Designing a minibinder for a pentapeptide repeat protein

A tryptophan, lying in a loop near two tyrosines, marks this site on a pentapeptide repeat-containing protein from Chloroflexota. Arginines, lysines and a few acidic residues share the surrounding surface.

Target sequence: MCYKIVNNYQTMNKEEKIVKLGKNYINDWIKKNPNKRFDLSNLSFEGVDFSGWRFSKSSFNNSKFINCDFSNSDLSEVSALGVDFTGSKFIKSALYRANLSRSICIDVNFENAWLYRCVFTNSKIINCNFHLAKIQKVRWPVGFRLD

Starting binder, 94 residues: MSDKIDFDKILNDDDDLSEEDKVDKVVDAIVSNLRKNPEAVLQSMKEFKEKGGKVKFTKDEKEFLKAKFKFYKDLYLPNISEEELEKALDNFLN

The two are predicted to dock like this:
């Protein structure tokens, strides 16, 4: 966290509140609420360290995660429709059945990510690293070639 | 038991599905139930193997399932050792 948390909770935007709550709060919430979706939709994060966080089945729809670190995180079954992940890292992350339809993935590092049945339908994928990624049953955008 | 997985039903329920699609459904059932009741998932896996059940997983599917269990072990399977979990997974996957 790059700034000191102020005493006045009423002045923090939703992004700042989520970062202040921290990894353990979110992981615990998801553990205690297995049939619910944690809602991170319509938000904008830049340069945030989400490594090791658990977001299983959460909604990221229409959010921006610019230059964020999701390494070793659990994003399985996440709905990330229309998300912007430009510059972000997902090294050794779990993205099993994550739906990234219409996403923007520019300069994204998916090295060693578990992308089984991940959906990239209508996504923009440019300059992404898929080295050692597990890509069985991925739905790629039309015309995308993994080289 | 409402949280148990009936692997034989998944593998034999729909003659129109390919073997690959049936295995995908097995993987889905394990992953979707693992967050909810991981002990029941392990018990279902043990019972399936005790009855002589077999599923042919690809190498990638084996690695994925092992990593998924390991990722969640400390939060959801506190009463099984890492070694016990690995042995149970190896038995089911091979």
């Amino acid at each position: 966290m790059c700034y000191k948390i102020v005493n006045n909770y009423q002045t923090m935007n939703k992004e700042e509140k989520i970062v202040k709550l921290g990894k353990n709060y979110i992981n615990d919430w998801i553990k205690k609420n297995p049939n619910k979706r944690f809602d991170l939709s319509n938000l904008s994060f830049e340069g945030v360290d989400f490594s090791g966080w658990r977001f299983s089945k959460s909604s990221f729809n229409n959010s921006k995660f610019i230059n964020c670190d999701f390494s070793n995180s659990d994003l399985s079954e996440v709905s990330a429709l229309g998300v912007d992940f430009t510059g972000s890292k997902f090294i050794k992350s779990a993205l099993y059945r994550a739906n990234l339809s219409r996403s923007i993935c520019i300069d994204v590092n998916f090295e060693n990510a578990w992308l089984y049945r991940c959906v990239f339908t209508n996504s923009k994928i440019i300059n992404c690293n898929f080295h050692l990624a597990k890509i069985q049953k991925v739905r790629w955008p039309v015309g995308f070639r993994l080289d | 038991m409402s949280d148990k997985i009936d692997f034989d039903k998944i593998l034999n329920d729909d003659d129109d599905l390919s073997e690959e699609d049936k295995v995908d459904k097995v993987v889905d059932a394990i992953v979707s139930n693992l967050r909810k009741n991981p002990e029941a998932v392990l018990q279902s896996m043990k019972e399936f193997k005790e009855k002589g059940g077999k599923v042919k997983f690809t190498k990638d599917e084996k690695e994925f399932l092992k990593a998924k269990f390991k990722f969640y072990k400390d939060l959801y399977l506190p009463n099984i050792s890492e070694e016990e979990l690995e042995k149970a997974l190896d038995n089911f996957l091979n």

Every structure and outcome here comes from computation, and none is measured. The binder meets the target with helices 2 and 4. Each variant is made from the template, meaning the best design so far, and compared with it.

What happens with E to Q at position 61 and A to F at position 67, both in helix 4?

Result: The variant ranks far higher and becomes the template. Binder A67 touches only target W114, whereas F67 also reaches D74 and A94, and binder F64 gains contact with A94 too. Position 61 grazes target Y116 either way. The new ring plausibly fills space that alanine leaves empty, though neither swap is tested alone.

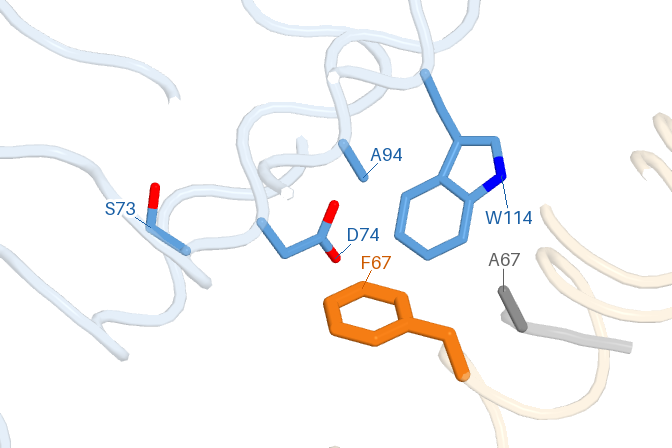
A to F at position 67, with the old side chain gray, the new one orange, and target S73, D74, A94 and W114 blue. Dashes in these pictures mark polar contacts in a single prediction; some don't hold up in repeat predictions, and the text doesn't count them.

How do D to K at position 21, K to R at position 36 and F to L at position 71 fare?

Result: Predicted affinity decreases. Reversing the charge at binder position 21 removes a salt bridge to target K137. Binder R36 rests on target P34 but brings its positive charge close to K57. Binder L71 keeps target D74 and a backbone hydrogen bond to R54, but gives up the ring's packing against G52, W53 and R54. Any of these changes could contribute.

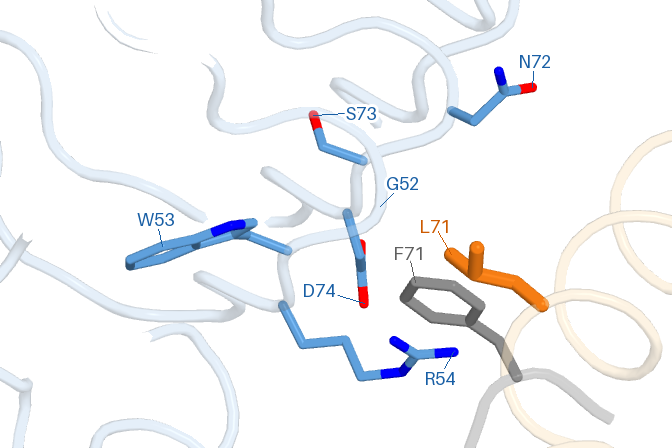
F to L at position 71, beside target G52, W53, R54 and D74.

What follows from S to F at position 32, R to I at position 35 and K to H at position 68?

Result: This variant ranks far worse and cannot be placed reliably on the target. In the template, binder R35 hydrogen bonds to the backbone of target N33, P34, K36 and S56, while binder K68 forms a salt bridge with target D74. An isoleucine side chain cannot donate hydrogen bonds and histidine is mostly uncharged, so both attachments are probably weakened. Added bulk at position 32 may also matter.

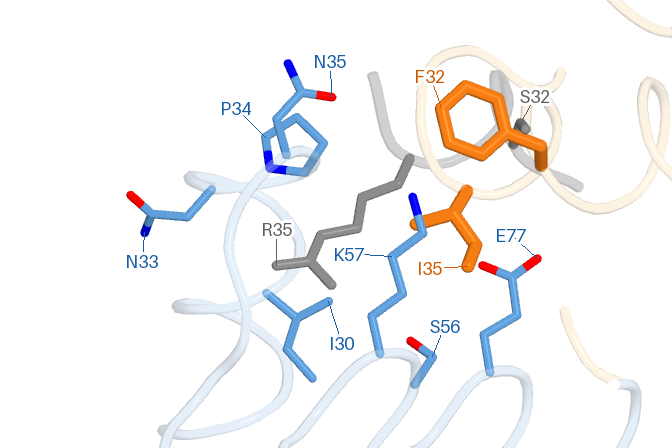
R to I at position 35 and S to F at position 32, near target I30, N33, P34, S56 and K57.

What does F to E at position 71 do by itself?

Result: The swap is predicted to be damaging. Binder E71 gains a salt bridge with target R54 and keeps the backbone hydrogen bond, but the packing against G52, W53, R54 and D74 disappears. A negative charge may be unwelcome so near the target's acidic D74, even with an arginine to pair with.

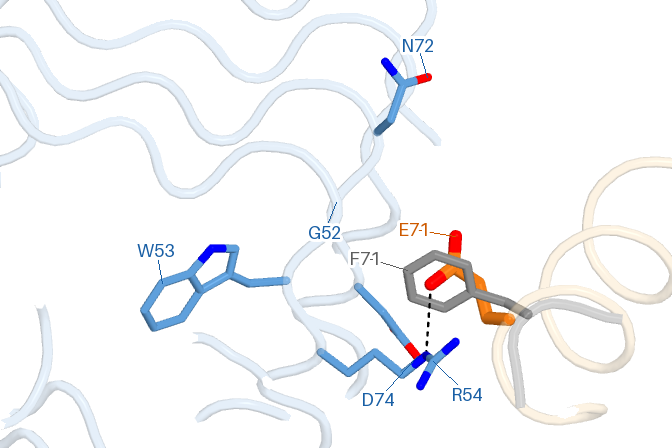
F to E at position 71, with target G52, W53, R54 and D74.

Where do D to S at position 28 and Y to N at position 76 leave the design?

Result: It ranks about the same, so the template stays. Binder S28 lacks the aspartate's salt bridge to target R117 but makes hydrogen bonds with Y96 and R97. Meanwhile binder D24 pairs with R117, which may compensate. Binder N76 loses the tyrosine's contact with target I30.

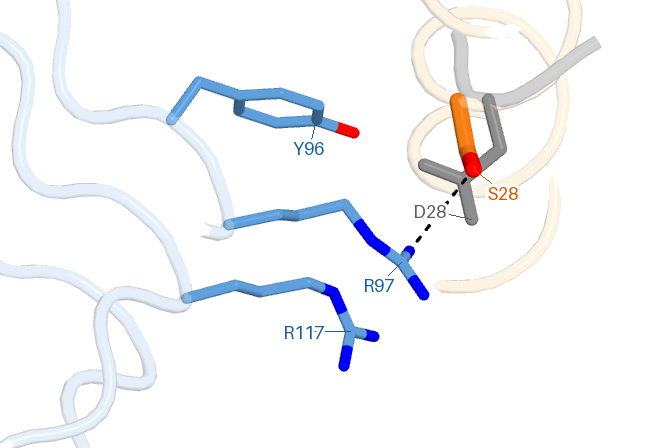
D to S at position 28, among target Y96, R97 and R117.

What about R to K at position 35 with F to Y at position 67?

Result: Predicted affinity decreases sharply, and no dependable bound arrangement emerges. Lysine keeps the charge of binder R35 but lacks the branched tip that can bond to several target backbone oxygens. Tyrosine adds a hydroxyl where binder F67 fits against target D74, A94 and W114. Either swap could be responsible, although both look conservative.

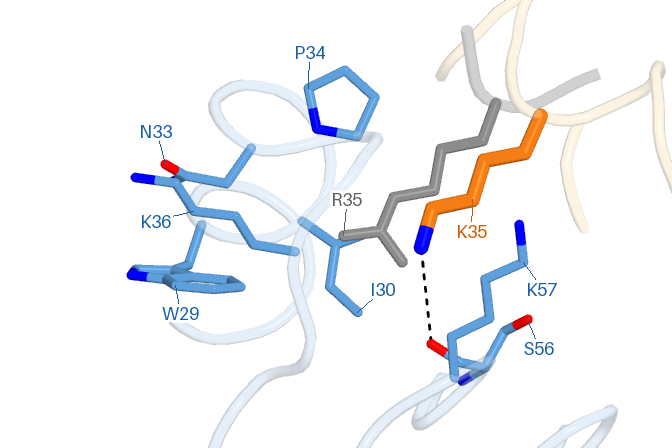
R to K at position 35, near target I30, N33, P34, K36 and S56.

How does the template respond to D to I at position 24, F to W at position 64 and Y to Q at position 72?

Result: The variant ranks far lower, with no trustworthy model of the complex. In the template, binder D24 pairs with target K137, binder F64 lies against target A94, Y96 and W114, and binder Y72 hydrogen bonds to target D74 while leaning on R54. Lost charge, added bulk and a missing ring are all possible causes.

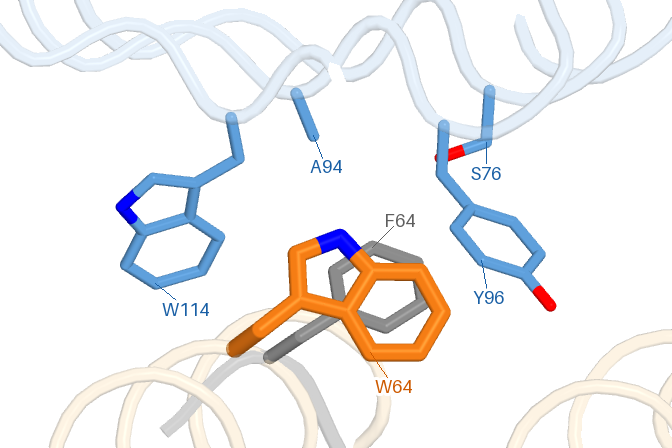
F to W at position 64, facing target S76, A94, Y96 and W114.

What if the only swap is D to M at position 24?

Result: It is predicted to be tolerated, with about the same rank, and is not carried forward. Binder D24's salt bridge to target K137 and hydrogen bond to Y116 give way to methionine packing against target Y96, Y116 and Q136. The flexible, nonpolar chain seems to make an even trade.

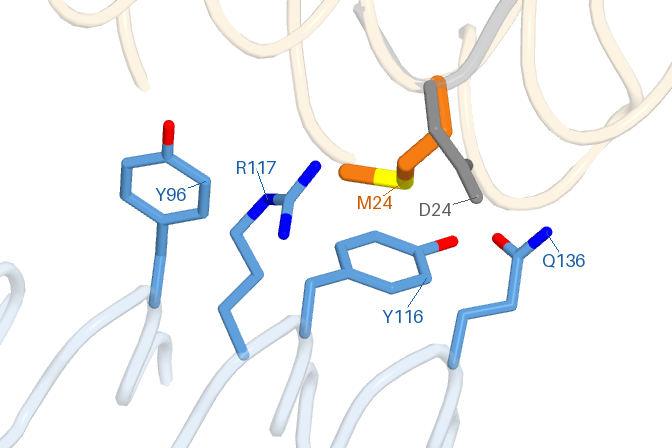
D to M at position 24, with the old binder laid onto the new pose, near target Y96, Y116, R117 and Q136.

What comes of F to S at position 67, K to F at position 68 and F to H at position 71?

Result: Together they are predicted to be severely damaging, and the binder's placement becomes uncertain. All three template residues in this stretch of helix 4 contact target D74. Serine cannot replace the ring that also covers target A94 and W114, and phenylalanine cannot form lysine's salt bridge, but each swap's share is unknown.

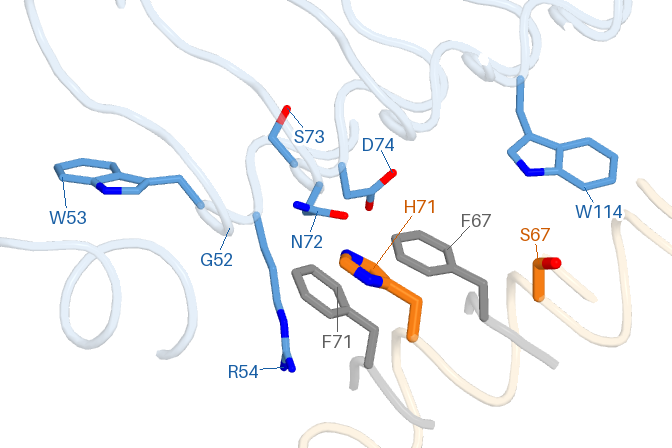
F to H at position 71 and F to S at position 67, with target G52, R54, D74 and W114.

How do V to I at position 27, E to D at position 63 and F to S at position 71 compare with the template?

Result: The ranking hardly moves, and the template is kept. Binder position 27 still touches target Y96, and position 63 still only brushes target W114. Binder S71 loses the ring's packing but retains the backbone hydrogen bond to target R54. The ring therefore looks dispensable, unless the other swaps mask its loss.

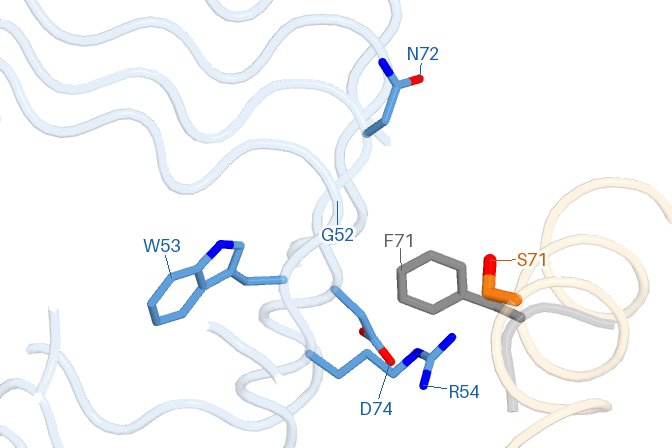
F to S at position 71, alongside target G52, W53, R54 and D74.

What is the effect of S to D at position 18, V to I at position 27 and L to F at position 34?

Result: Predicted affinity increases, and all three swaps enter the template. Binder I27 sits against target Y96 as valine does, while position 18, in a loop, and position 34, in helix 2, make no lasting target contact before or after. Elsewhere, binder S32 gains a backbone hydrogen bond to target K57, but other hydrogen bonds are lost. The contacts do not clearly explain the gain.

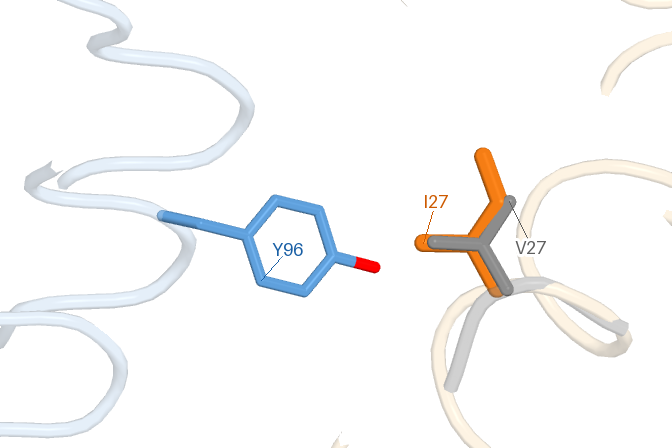
V to I at position 27, next to target Y96.

What happens with F to W at position 71 alone?

Result: The variant ranks far worse. Binder W71 touches target R54 and N72 but loses G52, W53, D74 and the backbone hydrogen bond to R54. Over in helix 2, binder D28 loses its salt bridge to target R97. Since the small serine appears acceptable here, the likely problem is that the double ring is too large to let the binder seat properly.

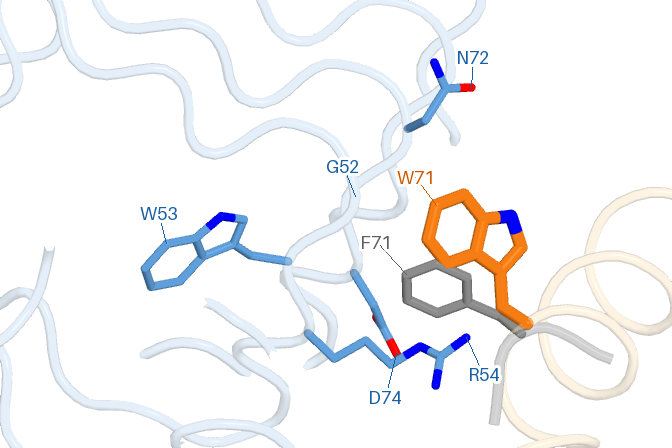
F to W at position 71, near target G52, W53, R54, N72 and D74.

How does Y to L at position 76, in helix 4, fare?

Result: This swap is predicted to be advantageous and joins the template. Binder Y76 rests against target K31, whereas L76 only skims I30 and K31. Hydrogen bonds appear from binder S32, R35 and Y72 to target E77, the P34 backbone and S56, respectively, although binder K68 loses its bond to S56. The smaller side chain may let the rest of the interface settle.

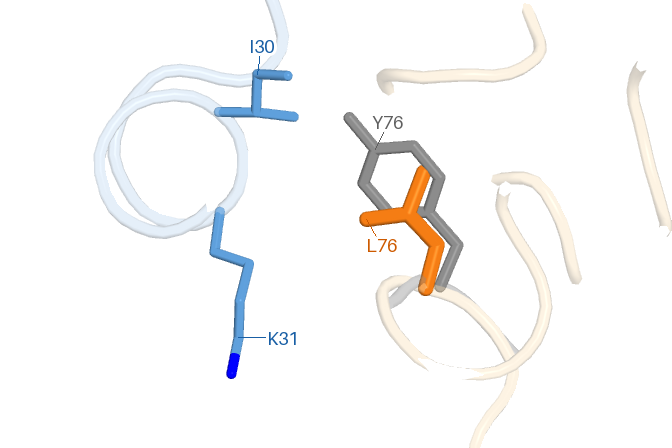
Y to L at position 76, beside target I30 and K31.

What do E to Y at position 20, D to Q at position 24 and Q to Y at position 61 bring?

Result: Predicted affinity decreases steeply, and the binder shifts on the target. Binder positions 20 and 24 leave target K137, and binder D21 loses its salt bridge there. Both new tyrosines contact target Y96, which loses its packing with binder I27 and its hydrogen bond with binder D28. Removing two acids while adding two rings may favor a poorer arrangement.

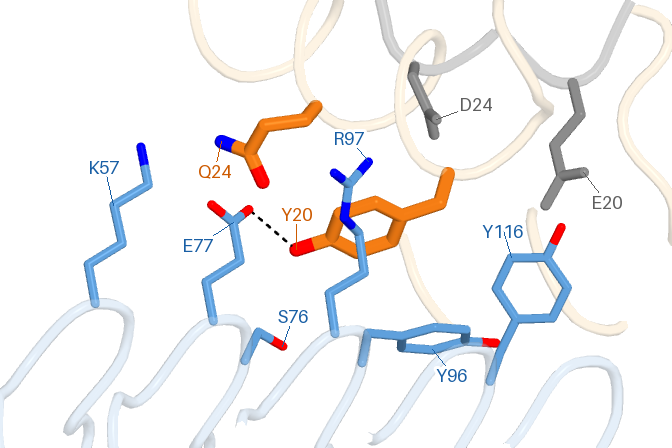
E to Y at position 20 and D to Q at position 24, with the old binder laid onto the new pose, near target E77, Y96 and R97.

Where does F to H at position 71 with A to K at position 88 rank?

Result: It is about level with the template, which stays. Binder H71 preserves packing with target G52 and R54 and the backbone bond to R54, and adds hydrogen bonds to the G52 and W53 backbone. These may offset its reduced packing. Position 88, in helix 5, has no persistent target contact with either residue.

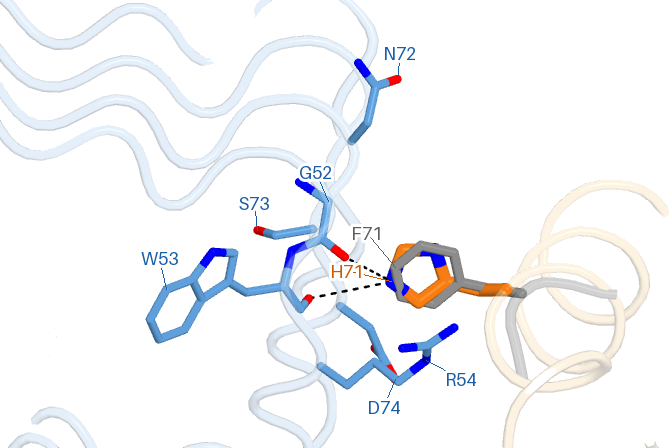
F to H at position 71, among target G52, W53, R54 and D74.

What does F to L at position 71 do on its own?

Result: Predicted affinity is essentially unchanged, and the swap is not kept. Binder L71 lets go of target W53 but holds G52, R54, D74 and the backbone hydrogen bond. The earlier decline with this leucine may therefore stem from the swaps at positions 21 and 36, though the template has since changed.

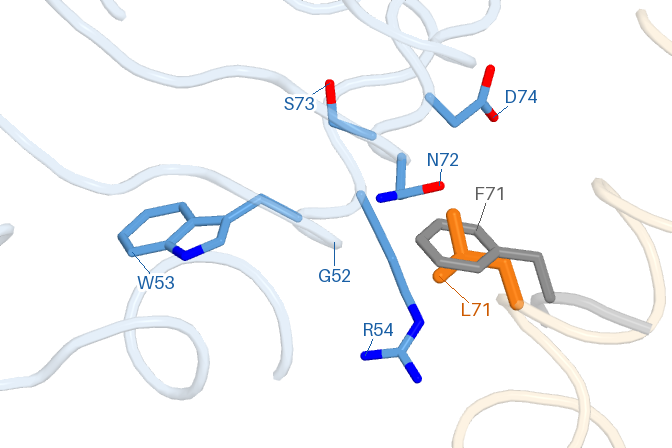
F to L at position 71, with target G52, W53, R54, N72, S73 and D74.

The best design overall is the template that gains L76. It also carries D18, I27, F34, Q61 and F67, and ranks far higher than the start, with a confidently predicted interface.

Its sequence: MSDKIDFDKILNDDDDLDEEDKVDKVIDAIVSNFRKNPEAVLQSMKEFKEKGGKVKFTKDQKEFLKFKFKFYKDLLLPNISEEELEKALDNFLN

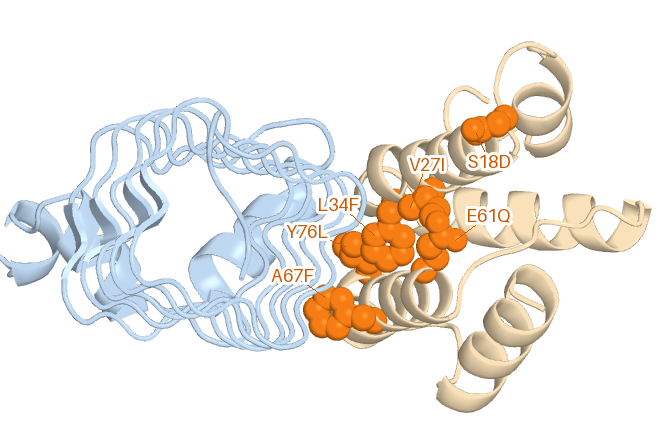
The whole final complex, with the target pale blue, the binder pale orange and side chains that differ from the start as orange spheres.

On helix 4, the predictions favor phenylalanines at binder positions 64 and 67 against target A94 and W114, with a lysine at 68 and a tyrosine at 72 to engage target D74. On helix 2, they favor an arginine at 35 to bond with the target backbone, branched nonpolar residues at 27 and 31 against target Y96, and acids at 21, 24 and 28 facing target K137, R117 and R97. Most of these preferences rest on modelled contacts and combined swaps, and there is leeway: methionine at 24 is tolerated, as is serine at 28 alongside asparagine at 76.

Binder position 76 ranks better with leucine than tyrosine. Position 71 accepts phenylalanine or leucine and, in combined swaps, histidine or serine, all retaining the backbone bond to target R54. The predictions argue against glutamate and especially tryptophan there. They also suggest caution in removing several acids from helix 2, adding positive charge near target K137, or altering binder R35 and F67, even conservatively.